# Fitting a minibinder to a DUF2188 protein

How can a binder cover a surface that mixes aromatic rings with acidic and basic side chains? Burying a ring sheds water favorably, but burying a charge is costly unless it finds a partner. That is the problem posed by the target, a DUF2188 domain-containing protein from an unclassified Tardiphaga.

Target sequence: MAHYKAYFIGRDGRFIKAKDIIQDDDPAAIIAARAMIGMHAIELWERDRRIVQFEAIRQGAPDLQPSGATP

Starting binder, 93 residues: GVTLSETPDRIAIALENPEKKMEILVIYSAEEGRARAAHVDKNNDVISLIMPAEKLSSSAGRRAAARRALEFILTESGAEEDFDVAEALERLQ

In silico complex, binder last:
Amino acid sequence: MAHYKAYFIGRDGRFIKAKDIIQDDDPAAIIAARAMIGMHAIELWERDRRIVQFEAIRQGAPDLQPSGATP
Amino acid sequence: GVTLSETPDRIAIALENPEKKMEILVIYSAEEGRARAAHVDKNNDVISLIMPAEKLSSSAGRRAAARRALEFILTESGAEEDFDVAEALERLQ
């Protein structure tokens, strides 16, 4: 079991809310964080390690693949 | 006391005294020339900011941004008298 945090990101890019996620591993935590996607982008972290980020739901269907991998 | 956990991409600043603990996360984007900072309390309420920041490719620039973020977060949370701010700022030199 590892302790993760899902940080909710405002339109200006600042952190506005957080939720605790306790899961066995990164893939499980990613699934849990994906279920939380709504009006705000999410950054999933474990302590000081950023795991993935998700875009907010926009008009229409959002692209739910992780973002922030592009240099 | 004061504990730092630092990488080129971010620093976590942990402040602790016998009664209280506080952690501040500062995240750098050298490409965007800015830093984001957040403190999350025990209720998951967030105090945060975004600020312009220079020289984030260097430790000195990152530490300068971290010091500014620390001062803002402590002021906004009302916690500046709860912790040894001078020690924290010195550790971020």

All structures and outcomes here come from computation, with no experiment behind them. The starting design, our initial running best, has no reliable docked position. Target residues are always marked as such; all others are the binder's.

## Trial 1: What follows from methionine in place of Ile27, and alanine in place of Glu31 and Ser48?

Prediction: The variant ranks lower. Neither it nor the start docks convincingly, so contacts cannot say why.

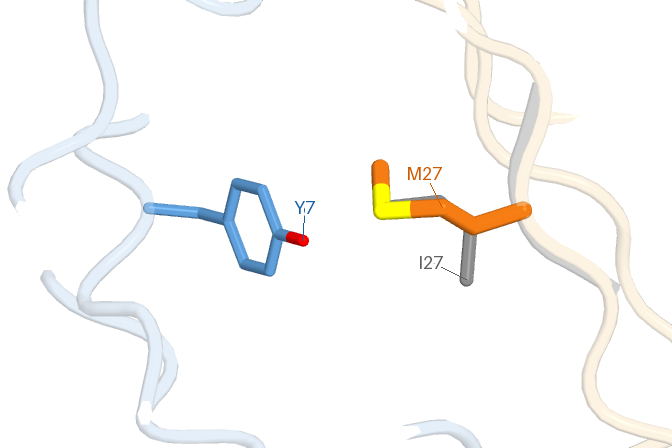
Methionine in place of Ile27 with target Tyr7, overlaid on the new pose (old side chain gray, new orange, target blue). Each close-up shows one of several predicted models, with close polar atoms joined by dashes; the text goes by what most predictions agree on, which may be fewer bonds.

## Trial 2: What about leucine in place of Arg10 and glycine in place of Ala37?

Prediction: These swaps are expected to enhance affinity greatly, and both enter the running best. A credible complex appears, though Leu10 only grazes target Arg50 and Gly37 makes no lasting contact. Removing a positive charge near an arginine may ease repulsion, but neither swap is tested alone.

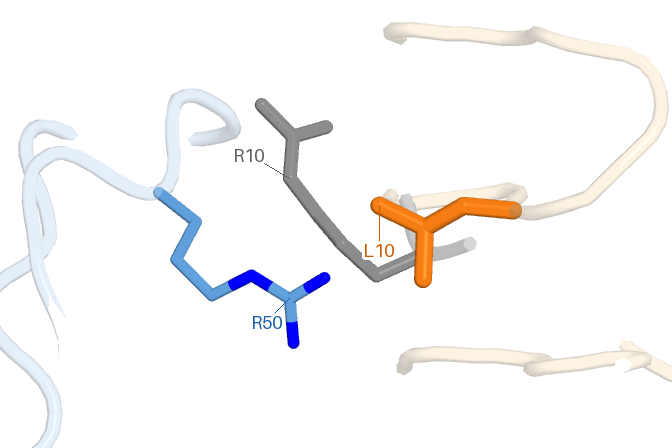
Leucine in place of Arg10 with target Arg50, overlaid on the new pose.

## Trial 3: How do glycine in place of Glu16 and tyrosine in place of Arg36 fare?

Prediction: The calculation strongly disfavors them. Glu16 forms a salt bridge with target Arg47, while Arg36 bridges to target Glu43 and rests on target Phe15. Neither replacement holds a contact, and the binder shifts, suggesting that charge pairs help position it.

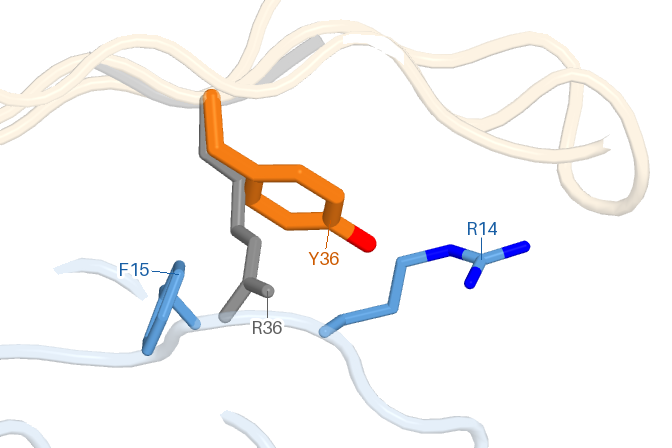
Tyrosine in place of Arg36, overlaid on the new pose with target Arg14 and Phe15.

## Trial 4: What comes of histidine in place of Leu25, valine in place of Ala38 and leucine in place of Ile50?

Prediction: This design ranks far lower. Leu25, on the third strand, lies against target Tyr7, Phe15 and Trp45. Histidine hydrogen-bonds to target Tyr7 and the backbone of target Arg47 but leaves the other two rings. Val38 adds target Tyr7 to alanine's contact with target Phe15, and Leu50 keeps isoleucine's partners. The new hydrogen bonds may not repay the lost nonpolar packing.

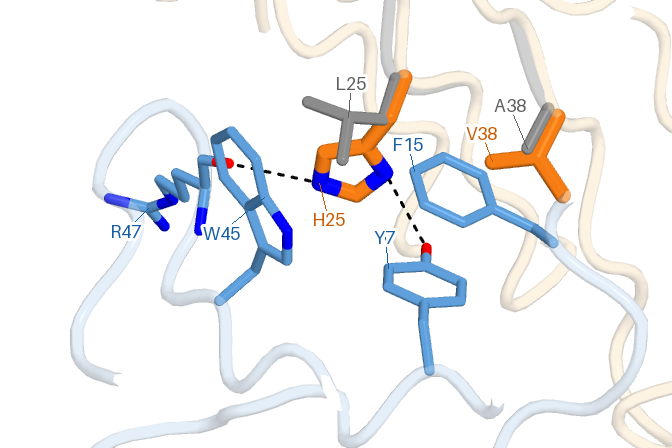
Histidine in place of Leu25 and valine in place of Ala38, with target Tyr7, Phe15, Trp45 and Arg47.

## Trial 5: And alanine in place of Ser5, glutamine in place of Glu32 and glycine in place of Arg34?

Prediction: Affinity is expected to fall. Ser5, on the first strand, makes several hydrogen bonds to target Asp48. Alanine keeps only the one from its own backbone, and Thr3 also loses its bond to that aspartate. The other swaps remove only glancing contacts, making the missing hydroxyl a plausible cause.

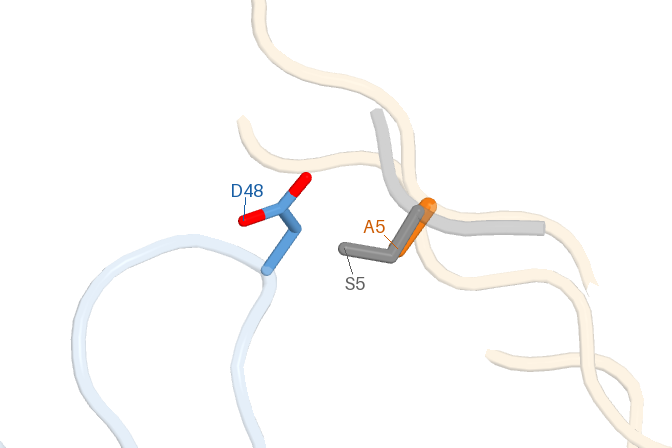
Alanine in place of Ser5, with target Asp48.

## Trial 6: What happens with methionine in place of Ile27, tyrosine in place of Arg34 and phenylalanine in place of Arg36?

Prediction: The set is heavily disfavored by the calculation, and no dependable pose remains. Ile27 had packed against target Phe15 and Trp45. As in trial 3, a ring at position 36 cannot supply the charge that pairs with target Glu43, although the blame may be shared.

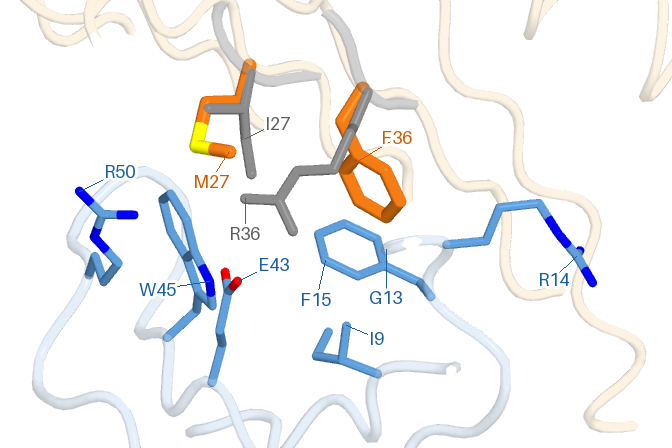
Phenylalanine in place of Arg36 and methionine in place of Ile27, on the earlier pose with target Phe15, Glu43 and Trp45.

## Trial 7: How does threonine do in place of both Ala14 and Val46?

Prediction: It is expected to reduce affinity sharply, and docking becomes uncertain. Ala14 fits against target Arg47 and Asp48, and Val46 against target Phe15, Ile16 and Lys17. Threonine may crowd the first site or be too polar for the second.

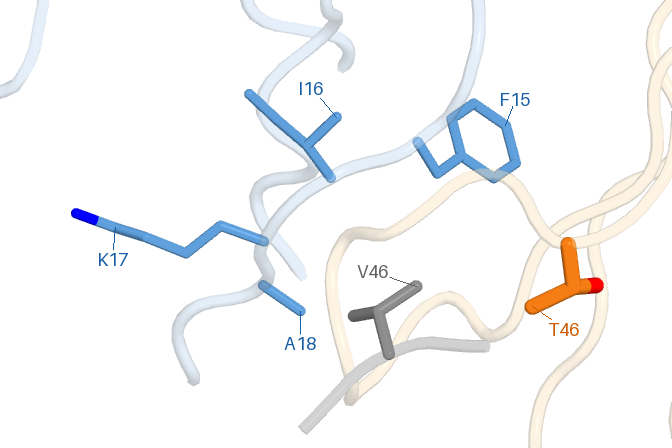
Threonine in place of Val46, on the earlier pose with target Phe15, Ile16, Lys17 and Ala18.

## Trial 8: What of leucine in place of Ile27 and phenylalanine in place of Val46?

Prediction: The pair ranks lower. Leu27 keeps isoleucine's partners, and Phe46 reaches farther, to target Tyr7 and Ala18. However, Val40 loses those same two residues, so the ring may simply displace a neighbor's packing.

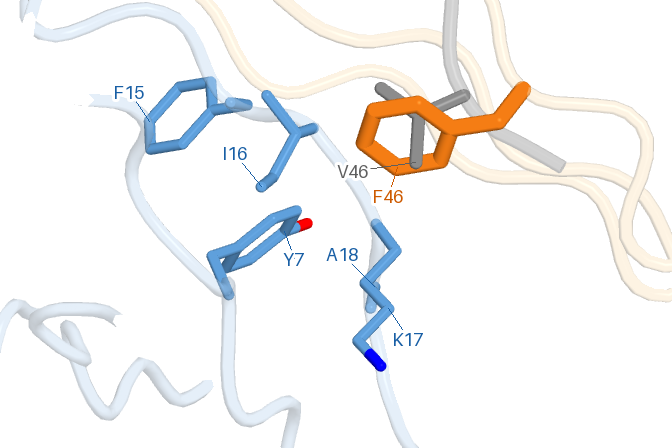
Phenylalanine in place of Val46, with target Tyr7, Phe15, Ile16, Lys17 and Ala18.

## Trial 9: What follows from leucine in place of Glu23, serine in place of Leu25 and asparagine in place of Ile50?

Prediction: A large drop in affinity is expected, with no trustworthy pose. Leucine cannot reproduce Glu23's hydrogen bond to target Tyr7. Small, polar serine probably leaves the target's aromatic patch uncovered, and asparagine replaces the hydrocarbon lying against target Gly13 and Arg14.

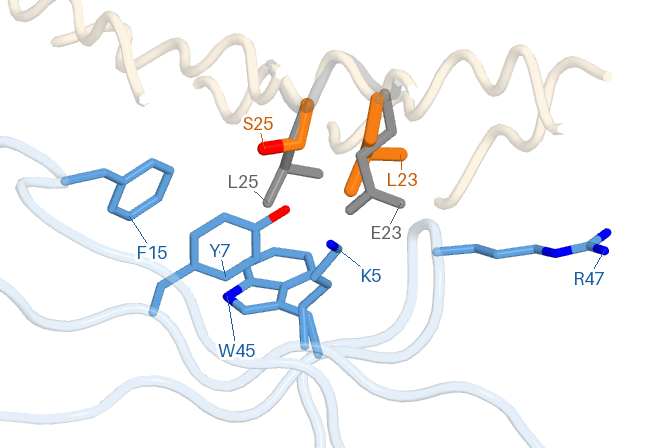
Serine in place of Leu25 and leucine in place of Glu23, on the earlier pose with target Lys5, Tyr7, Phe15 and Trp45.

## Trial 10: What about isoleucine in place of Leu25 and lysine in place of Ile27?

Prediction: The calculation strongly disfavors this pair and finds no settled complex. Both original residues touch target Phe15 and Trp45. Lysine would bring charge to that nonpolar patch, while isoleucine branches closer to the backbone than leucine and may fit differently.

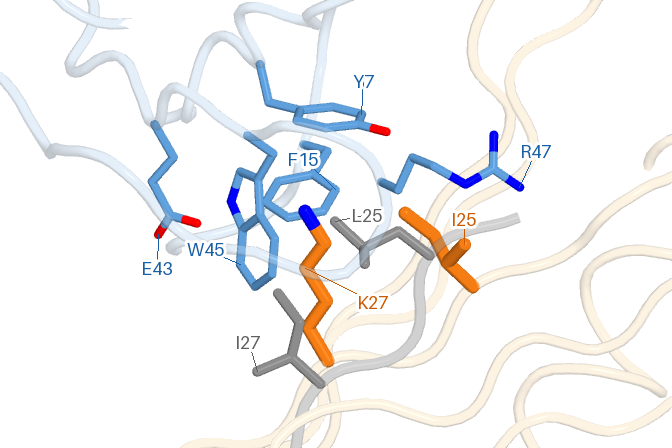
Lysine in place of Ile27 and isoleucine in place of Leu25, with target Tyr7, Phe15 and Trp45.

## Trial 11: How do isoleucine in place of Glu23, alanine in place of Glu32 and lysine in place of Ile50 fare?

Prediction: They rank much lower, without a reliable pose. Lysine would put a positive charge where Ile50 meets target Arg14, which may be repulsive. The other swaps remove acids near target Lys5 and Arg50, so the cause remains ambiguous.

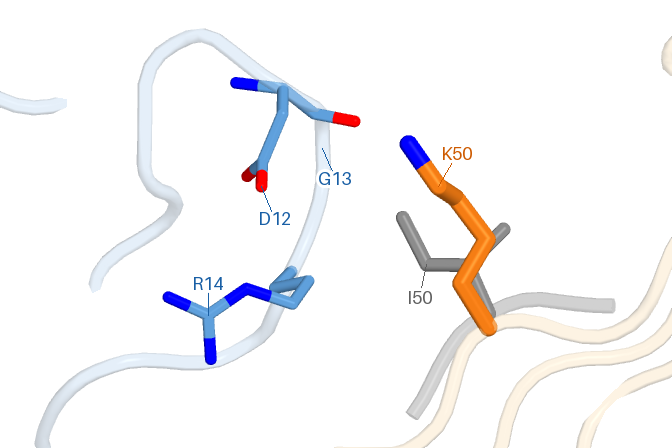
Lysine in place of Ile50, on the earlier pose with target Asp12, Gly13 and Arg14.

## Trial 12: What comes of asparagine in place of Thr3, glutamine in place of Glu16 and tryptophan in place of Val40?

Prediction: Together they are expected to reduce affinity substantially. Asn3 loses threonine's hydrogen bond to target Asp48, and Gln16 touches target Arg47 without a salt bridge. Trp40 gains target Phe15, but Val46 loses it. Added bulk apparently fails to offset the missing polar pairings.

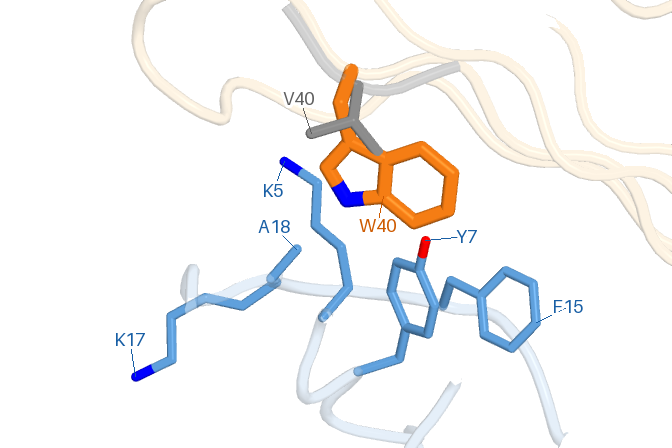
Tryptophan in place of Val40, with target Tyr7, Phe15 and Ala18.

## Trial 13: And aspartate in place of Glu32, lysine in place of Ser48 and glutamate in place of Ile50?

Prediction: This combination ranks far lower and cannot be placed with confidence. Ser48, on the fifth strand, hydrogen-bonds to target Arg14 and the backbone of target Phe15, a close fit that lysine probably cannot copy. Glu50 might pair with target Arg14, but it does not rescue the set.

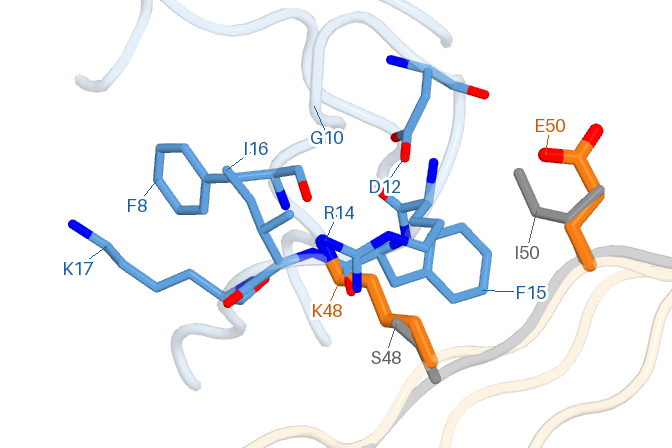
Lysine in place of Ser48 and glutamate in place of Ile50, on the earlier pose with target Asp12, Arg14 and Phe15.

## Trial 14: What happens with serine in place of Glu23 and Met51, and aspartate in place of Ser29?

Prediction: The calculation favors these swaps, and all three join the running best. Ser23 only brushes target Lys5 and Tyr7, giving up glutamate's hydrogen bond. Asp29 comes just within reach of target Arg50, perhaps adding attraction, while position 51 still has no steady contact. Ile27 also loses target Phe15, so the contacts do not readily explain the gain.

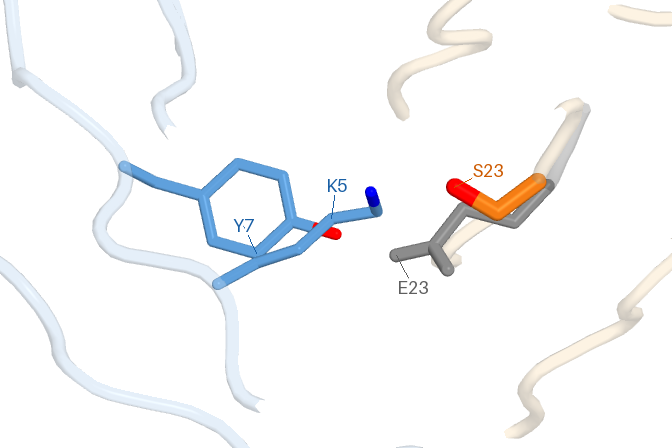
Serine in place of Glu23, with target Lys5 and Tyr7.

## Trial 15: What of phenylalanine in place of Leu4, alanine in place of Gly33 and isoleucine in place of Ala38?

Prediction: Affinity is expected to drop steeply, and the pose becomes unreliable. Leu4 and Gly33 have little or no target contact, whereas Ala38 sits against target Phe15. Isoleucine may be too large there, though the other swaps could disturb the binder's fold.

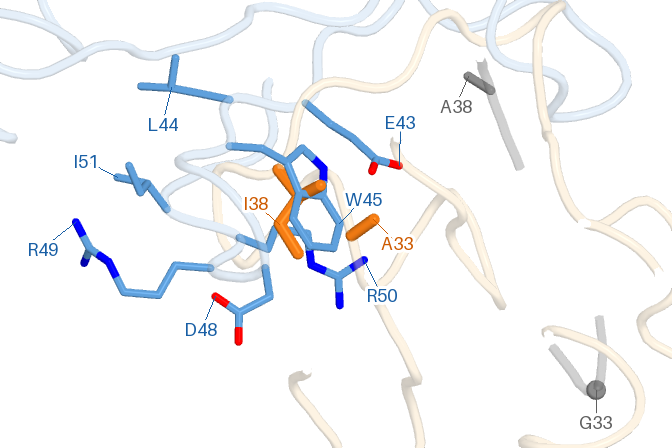
Isoleucine in place of Ala38 and alanine in place of Gly33, on the earlier pose with target Glu43, Trp45, Asp48 and Arg50.

## Trial 16: How do arginine in place of Ile27 and leucine in place of Ile50 fare?

Prediction: The variant ranks much lower. Arg27 stays against target Trp45 and gains a salt bridge to target Glu43, but Arg36 loses its own, and the new charge lies near target Arg50. The bridge seems merely to change hands. Leu50 preserves isoleucine's contacts, yet both variants carrying it rank far lower, so it cannot be assumed harmless.

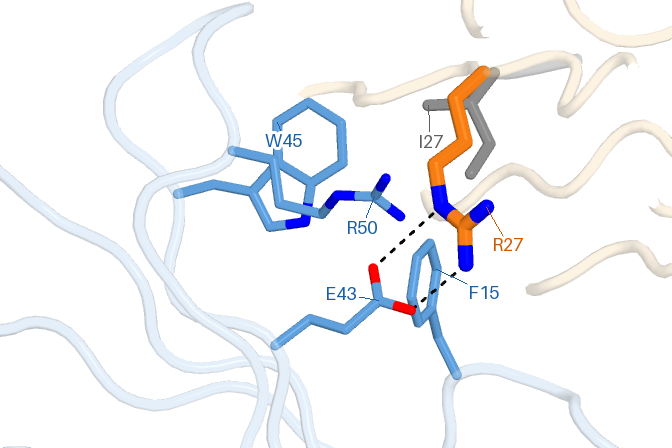
Arginine in place of Ile27, with target Phe15, Glu43, Trp45 and Arg50.

## What does this target want?

The best design overall comes from trial 14. It ranks far above the start and has a confidently modelled interface.

Final binder: GVTLSETPDLIAIALENPEKKMSILVIYDAEEGRARGAHVDKNNDVISLISPAEKLSSSAGRRAAARRALEFILTESGAEEDFDVAEALERLQ

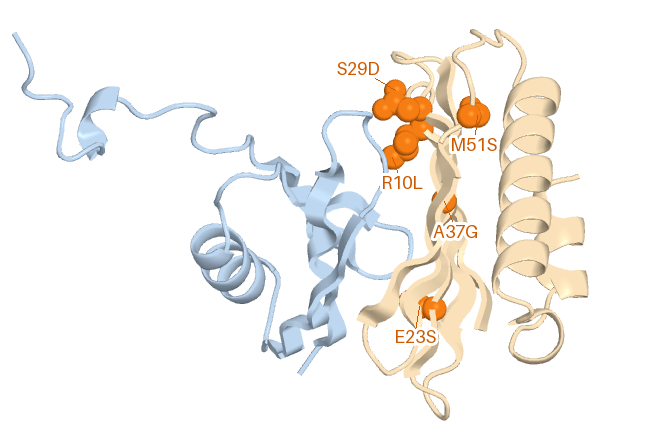
The final complex, target pale blue and binder pale orange, with side chains changed from the start as orange spheres.

The predictions favor modest nonpolar side chains across the binder's strands: Leu25 on target Tyr7, Phe15 and Trp45, Ile27 on target Trp45, and Ala38 on target Phe15. Ala12, Ala14, Val40, Val46 and Ile50 extend the packing.

Around this core, they favor hydroxyls at Thr3 and Ser5 for target Asp48, and at Ser48 for the backbone of target Phe15. Arg36 pairs with target Glu43, and Glu16 lies against target Arg47, though without a salt bridge in the final model. Neutral or acidic residues appear to suit the approach to target Arg50.

Variants that add bulk at positions 38, 40 or 46, put polarity or charge at 25, 27 or 50, or remove those polar partners all rank lower. Because the swaps come in groups, each of these preferences remains an inference.